# Mutating a nanobody against an Aphanomyces MYND-type domain-containing protein

Target sequence: MEVCGHPLCVEAGTKTCSRCHVRRYCSRECQASDWKAHKPVCAARQPRWHERIPRTRVYERFVVSFQLRVEDEYVFGGEMVGTYGEQTGGEPCAPQFMAYVQLAKAKSVLPSDWTDEDDRQLMQLASGAIHSAIEQSDVVTRFGYGEQLVLRALAETIVGPLGQWVDKY

Starting nanobody (numbered sequentially, not by an antibody scheme): QVQLVESGGGLVQSGDSLRLSCTASGRDVKILMMGWYRQAPGKRRELVADILGSGRTYYADSVKGRFTISRDNTKDTVYLQMNSLKPEDTAVYYCNALGGRGLRDYWGKGTQVTVSS

Predicted starting complex, target first:
């Protein structure tokens, strides 16, 4: 366990800076008192997946994270979820996507100002698209190199490592 | 295939207004969102405004309060009303549509907007 980032503290750094998620602190008091020293280097923080894109494109990216994860489960995990499961007599896509959304909320990966209107817009975009999967190459073509990694990390945060989404057996 | 045809570009003076329009046509693709991007010389293409079928909109900070996007769902047509134009708004404006089960982007050929001082 890393030591608290505050220079005069020797306690375990069990919490992270909420902005950069890198510098560790034992408490909010130590974080606050270290802020003047930390602030100049905190700029190395990577933006969250939804920052710097318009809300209307946030819905698209979130849906794509599900589609990419469905493809990854099939190709790399040998698991039939989403459209692949539905096509072979498994669970329908809509309940699976709804569970994915609820898990995303539980993991606090959606914008902090997310509302019921955002849910409606998300479900409208998702209704047809969740019946498809998307390959990495299409994600790169549509959004640029690196976005496939961001969206994979997002899906992993939501449903866990490949193979763990399907079951706990 | 979806085809997007833009119109309304041109040369205007600073402070003038222009209205761009774009009509989507093509086979059996549900259009979920339409919008406008622009690309100035030497710059990357940037999103200017989007509108979902529900009417929810987004505007880039640089155009808020001056530009208004609207959509006629019966014609699959999107409009961009550009008021108080500035030389900084000079760019090729591209119509965009997002549609189909695969969430594909479709692009127009672009229309030039030039704002002289």
């Amino acid at each position: 366990m890393e030591v608290c980032g505050h220079p005069l503290c020797v306690e375990a750094g069990t919490k992270t800076c909420s902005r950069c998620h890198v510098r560790r602190y034992c408490s909010r008091e130590c974080q606050a008192s270290d802020w003047k020293a930390h602030k100049p280097v905190c700029a190395a923080r990577q933006p969250r997946w939804h920052e710097r894109i318009p809300r209307t494109r946030v819905y698209e990216r979130f849906v794509v994270s599900f589609q990419l994860r469905v493809e990854d489960e099939y190709v790399f995990g040998g698991e039939m979820v989403g459209t692949y499961g539905e096509q072979t007599g498994g669970e329908p896509c809509a309940p699976q996507f709804m569970a994915y959304v609820q898990l995303a909320k539980a993991k606090s990966v959606l914008p902090s100002d997310w509302t019921d209107e955002d849910d409606r817009q998300l479900m409208q975009l998702a209704s047809g698209a969740i019946h498809s999967a998307i390959e990495q190459s299409d994600v790169v073509t549509r959004f640029g190199y690196g976005e496939q990694l961001v969206l994979r990390a997002l899906a992993e945060t939501i449903v866990g490592p490949l193979g763990q989404w399907v079951d706990k057996y | 295939q979806v085809q997007l045809v833009e119109s309304g570009g041109g040369l205007v003076q600073s402070g003038d207004s222009l209205r761009l329009s774009c009509t989507a046509s093509g086979r059996d693709v549900k259009i979920l969102m339409m919008g406008w991007y622009r690309q100035a010389p030497g710059k990357r293409r940037e999103l200017v405004a989007d509108i979902l079928g529900s009417g929810r909109t987004y505007y880039a900070d640089s155009v808020k309060g001056r530009f208004t996007i609207s959509r006629d769902n019966t014609k699959d047509t999107v409009y961009l009303q550009m008021n108080s134009l500035k030389p900084e708004d000079t760019a090729v404006y591209y119509c965009n549509a997002l549609g189909g089960r695969g969430l594909r982007d479709y692009w127009g050929k672009g229309t030039q907007v030039t704002v002289s001082s």

All structures and effects on binding here are computed predictions, not measurements.

## Leu103Ser

The starting design is the first reference, the best so far against which a mutant is compared. It has no reliable pose, so its CDR3 residue Leu103 has no assignable partners. Is Leu103Ser predicted to improve binding?

Result: No, predicted binding worsens. The mutant's placement is also uncertain, so contacts offer no explanation.

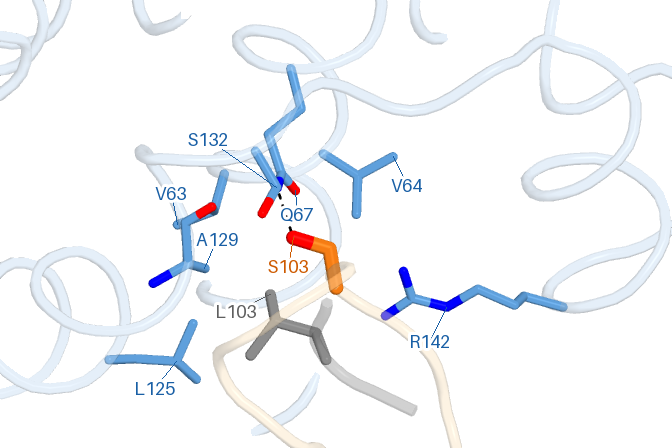
Leu103Ser near target Val63, Val64 and Ala129, with the old side chain gray, the new one orange and target residues blue. Here and below, any dashes link polar atoms that lie close in one sampled model; only those that persist from model to model count as bonds in the text.

## Asp50Leu

Asp50, in CDR2, likewise has no dependable contacts. Is modelled binding diminished in Asp50Leu?

Result: Yes, it is diminished. With neither design reliably placed, the cause is unclear.

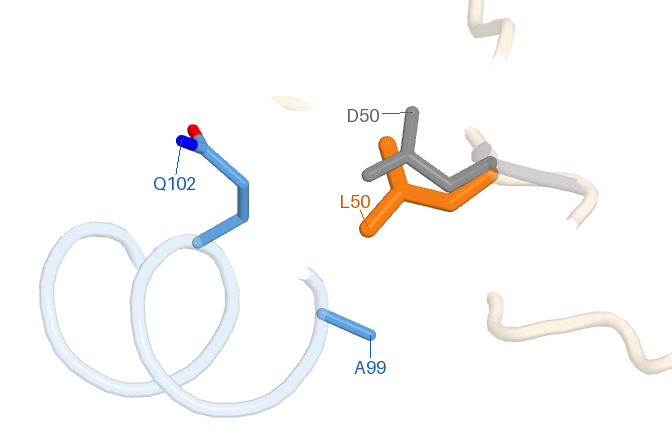
Asp50Leu near target Ala99 and Gln102, with the old binder laid onto the new pose.

## Gly102Ser

Gly102 lies in CDR3, its partners undefined. Is binding predicted to be tighter or looser after Gly102Ser?

Result: Much tighter in the model, and this mutant becomes the reference. Ser102 only grazes target Ser132 and Arg142. Being less flexible than glycine, serine may help settle the loop.

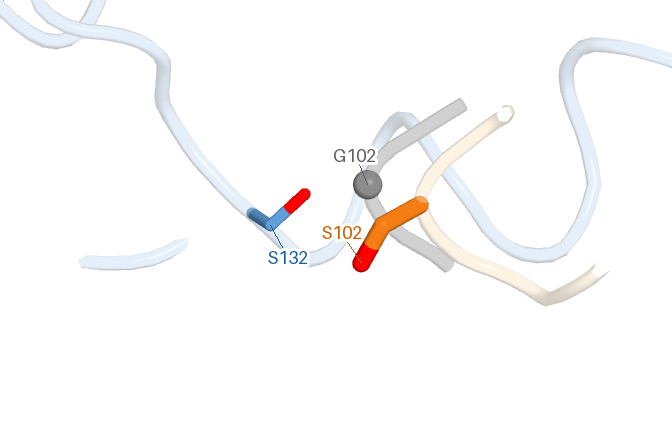
Gly102Ser beside target Ser132.

## Asp50Trp/Leu52Ile/Leu103Ile

Binder Asp50 hydrogen-bonds to target Thr56, and Leu52, also in CDR2, rests against target Thr56, Tyr59 and Gln121. Binder Leu103 lies against target Glu60, Val63 and Ala129, its backbone hydrogen-bonding to Arg142. Should we expect these mutations to leave binding intact?

Result: No, predicted binding is far worse, and the pose becomes unreliable. Tryptophan's bulk or isoleucine's branching could disturb the fit, but no single mutation can be blamed.

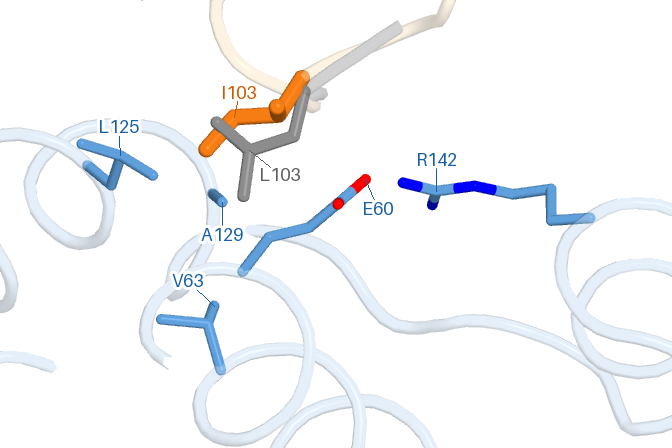
Leu103Ile near target Glu60, Val63 and Ala129, with the mutant laid onto the reference's pose.

## Met33Ser

Met33, in CDR1, lies against target Thr56 and Arg57. Should we worry that Met33Ser might wreck binding?

Result: Yes, binding is predicted to worsen greatly. Ser33 hardly reaches Arg57. Binder Lys30 gains contact with target Gln124, but CDR2 loses contacts with target Gln121 and Tyr59. Methionine's length probably fills space that supports the neighboring loop.

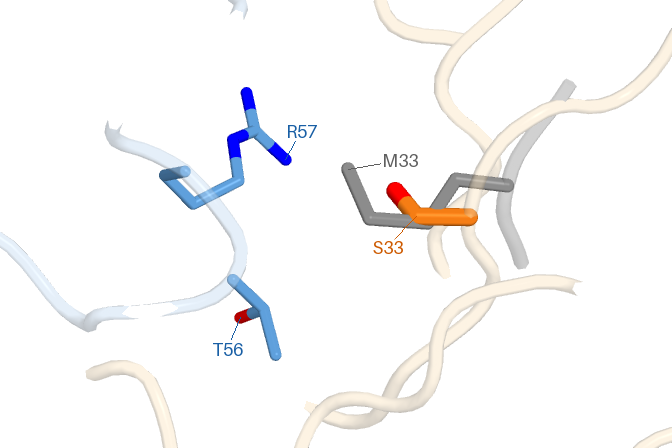
Met33Ser beside target Thr56 and Arg57.

## Leu103Met

Binder Leu103 sits against target Glu60, Val63 and Ala129. Is Leu103Met likely to harm binding?

Result: Yes, the predicted harm is large, and no dependable pose remains. Both residues are hydrophobic and similar in size, so the reason is not evident.

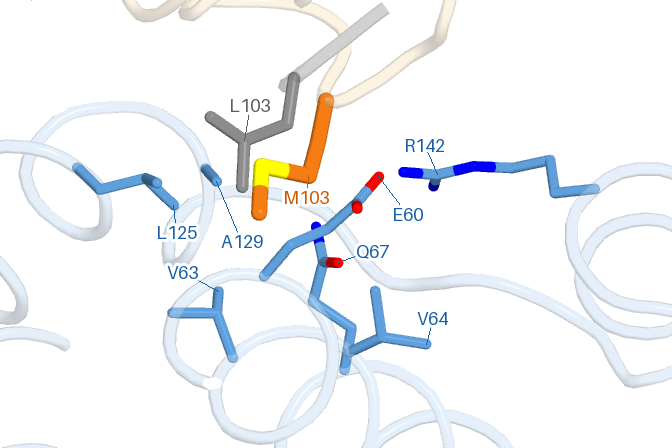
Leu103Met among target Glu60, Val63, Val64 and Ala129.

## Asp50His

Binder Asp50 touches and hydrogen-bonds to target Thr56. Does Asp50His make the nanobody stick better in the model?

Result: No, predicted binding is much worse, with no settled pose. Leucine also fared poorly here, suggesting that a small acidic side chain suits the neighborhood of target Thr56 and Arg57.

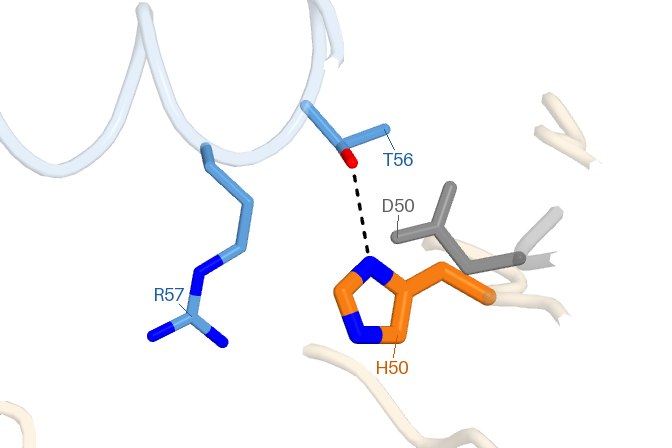
Asp50His beside target Thr56 and Arg57.

## Arg56Asp

Arg56, in CDR2, forms a salt bridge with target Asp118 and a hydrogen bond with Tyr59, but lies near positively charged Arg55. Is predicted binding diminished in Arg56Asp?

Result: Yes, the modelled drop is large, and the pose becomes uncertain. Aspartate may be repelled by target Glu117 and Asp118.

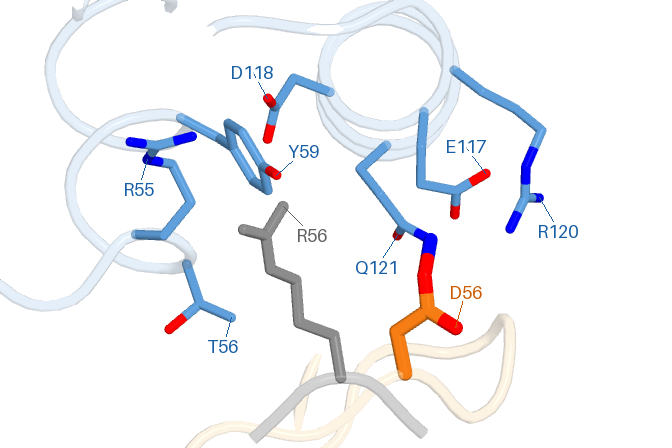
Arg56Asp near target Arg55, Tyr59, Glu117 and Asp118.

## Arg56Tyr/Gly100Ser/Leu103Met

Binder Arg56 pairs with target Asp118, Gly100 in CDR3 has no lasting partner, and Leu103 contacts target Glu60, Val63, Ala129 and Arg142. Should we expect tighter or looser binding?

Result: Tighter, by prediction, and this mutant becomes the reference. Tyr56 lies against target Thr56, Glu117 and Gln121, Ser100 hydrogen-bonds through its backbone to target Ser132, and Met103 keeps leucine's contacts. Binder Leu32 and Tyr37 gain packing, while binder Arg101 loses a backbone hydrogen bond and Asp105 a salt bridge.

Neutral tyrosine may suit a patch bearing both charges, but no mutation can be credited individually. Leu103Met alone fared badly, so its effect is either outweighed or dependent on context.

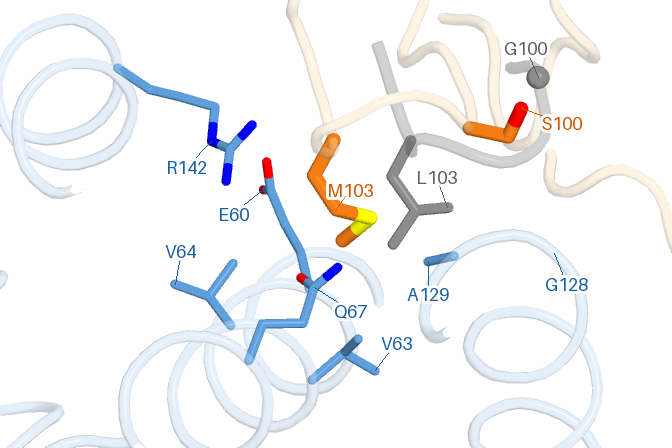
Leu103Met and Gly100Ser, shown with target Glu60, Val63, Ala129 and Arg142.

## Asp105His

Asp105, in CDR3, touches target Arg142 and sits near the like charge of Glu60. Should we expect Asp105His to leave binding intact, or change it?

Result: Predicted binding changes for the worse. His105 hydrogen-bonds to target Arg57 and Glu60, but binder Tyr37 and Asn96 lose Arg57, and Tyr56 loses target Glu117. These losses may outweigh the relief of repulsion.

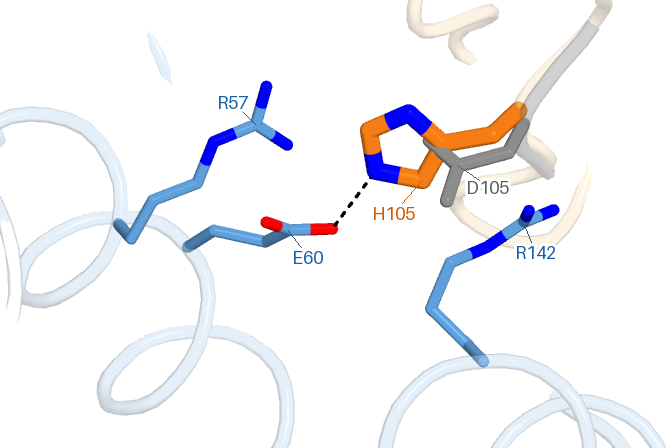
Asp105His among target Arg57, Glu60 and Arg142.

## Gly53Arg/Tyr58Asp/Ser102Gly

In CDR2, Gly53 brushes target Gln124 and Tyr58 rests on target Pro54. Binder Ser102 now hydrogen-bonds through its backbone to target Ser132 and Arg142, and through its hydroxyl to the Ala133 backbone. Should we worry about these mutations?

Result: Yes, binding is predicted to worsen sharply. Arg53 finds no stable partner, Asp58 keeps Pro54 and hydrogen-bonds to the target's Arg55 backbone, and Gly102 makes only glancing contacts. Losing serine probably contributes, given the earlier Gly102Ser result, though the other mutations may matter too.

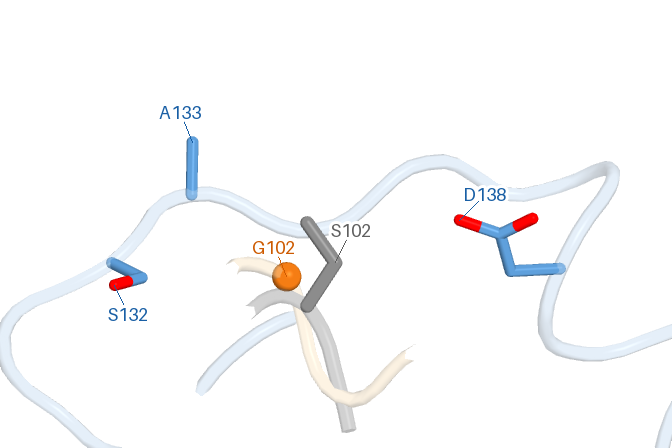
Ser102Gly near target Ser132, Ala133 and Asp138.

## Ser102Thr

Binder Ser102 hydrogen-bonds with target Ser132, Ala133 and Arg142. Is Ser102Thr likely to be harmful?

Result: Yes, predicted binding is weaker. Thr102 merely skims these residues, and binder Ser100 loses its bond to Ser132, although binder Asp105 gains a salt bridge with Arg142. The hydroxyl remains, so the added methyl may keep the loop from seating.

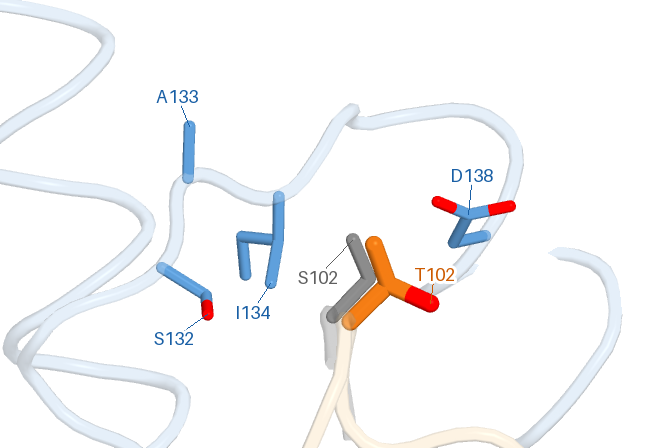
Ser102Thr near target Ser132, Ala133, Ile134 and Asp138.

## Arg104Tyr

Arg104, in CDR3, forms a salt bridge with target Asp138. Is Arg104Tyr predicted to improve binding?

Result: No, modelled binding worsens. Tyr104 has no persistent partner, and binder Ser100 and Ser102 lose their backbone bonds to target Ser132. The charge pair probably helps hold the loop down.

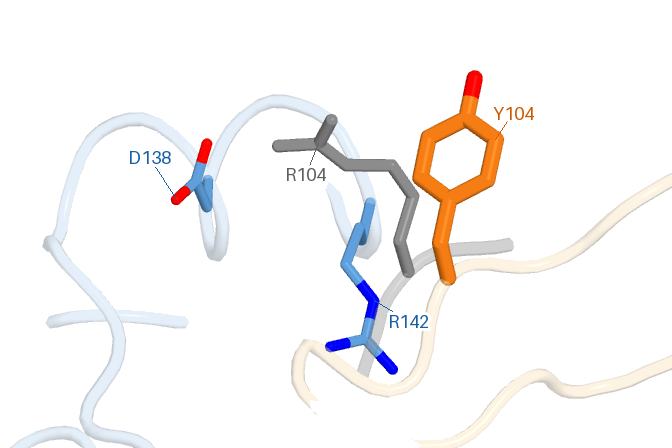
Arg104Tyr near target Asp138 and Arg142.

## Ser102Val

The hydroxyl of binder Ser102 bonds to the target's Ala133 backbone. Is modelled binding diminished in Ser102Val?

Result: Yes, it is diminished. Val102 makes only faint contacts. Binder Asp105 gains a salt bridge with target Arg57, but Arg104 loses target Asp138 and Ser100 loses target Ser132. Valine is branched like threonine and lacks a hydroxyl, so both shape and polarity may count.

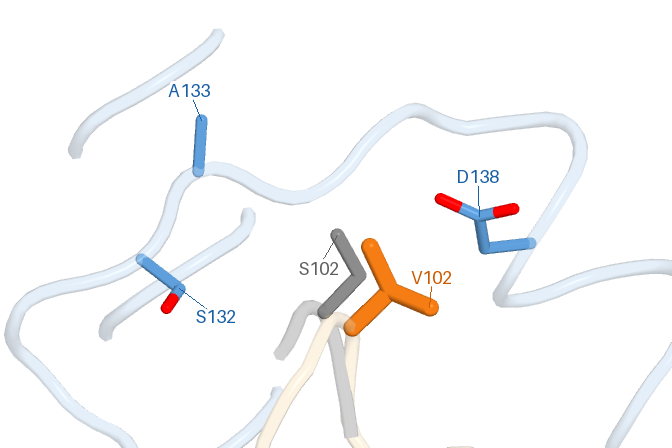
Ser102Val near target Ser132, Ala133 and Asp138.

## Leu32Tyr

Leu32, in CDR1, nestles against target Leu125, Gly128 and Ala129. Is predicted binding tighter or looser after Leu32Tyr?

Result: Far looser in the model, with no trustworthy pose. Tyrosine may be too bulky for this close fit against a helix.

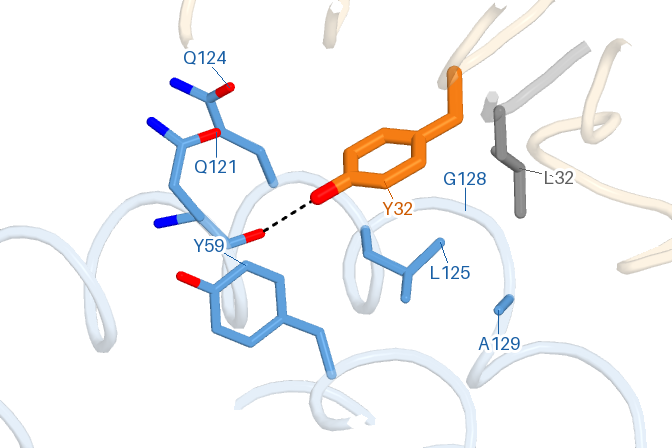
Leu32Tyr near target Leu125, Gly128 and Ala129.

## Leu98Val

Leu98, in CDR3, lies against target Glu60. Should we expect Leu98Val to leave binding intact, or change it?

Result: Predicted binding changes for the better, and this mutant becomes the reference. Val98 only brushes target Arg57 and Glu60, and binder Met33 loses contact with target Thr56. The contacts do not explain the gain.

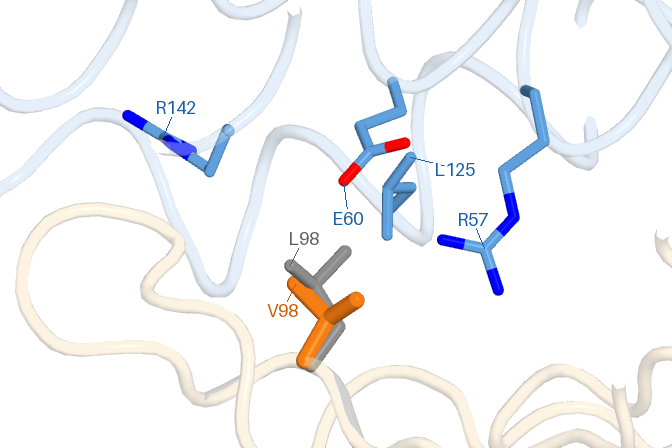
Leu98Val near target Arg57 and Glu60.

## The best design

Arg56Tyr/Leu98Val/Gly100Ser/Gly102Ser/Leu103Met has a confidently modelled interface and is predicted to bind far better than the starting nanobody.

Final sequence: QVQLVESGGGLVQSGDSLRLSCTASGRDVKILMMGWYRQAPGKRRELVADILGSGYTYYADSVKGRFTISRDNTKDTVYLQMNSLKPEDTAVYYCNAVGSRSMRDYWGKGTQVTVSS

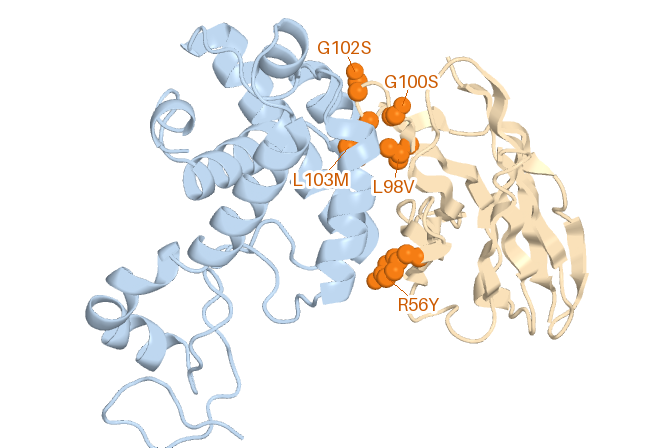
The final complex, with the target pale blue, the binder pale orange and side chains that differ from the start as orange spheres.

## What this target wants

Around target Ser132, Ala133, Asp138 and Arg142, the predictions favor small, unbranched Ser102 and positively charged Arg104 in the binder, with Ser100 adding a backbone hydrogen bond. Against the helical surface around target Val63, Leu125 and Ala129, they favor aliphatic Leu32 and a hydrophobic residue at 103, where methionine succeeds only alongside other mutations.

Near target Thr56 and Arg57, they favor the binder's long Met33 and acidic Asp50, which forms a salt bridge with Arg57 in the final model. Binder Leu52 and Tyr56 cover target Thr56 and Gln121, and valine is preferred to leucine at binder position 98.

In the binder, the predictions argue against tyrosine at 32 or 104, serine at 33, leucine or histidine at 50, aspartate at 56, glycine or branched residues at 102, and histidine at 105.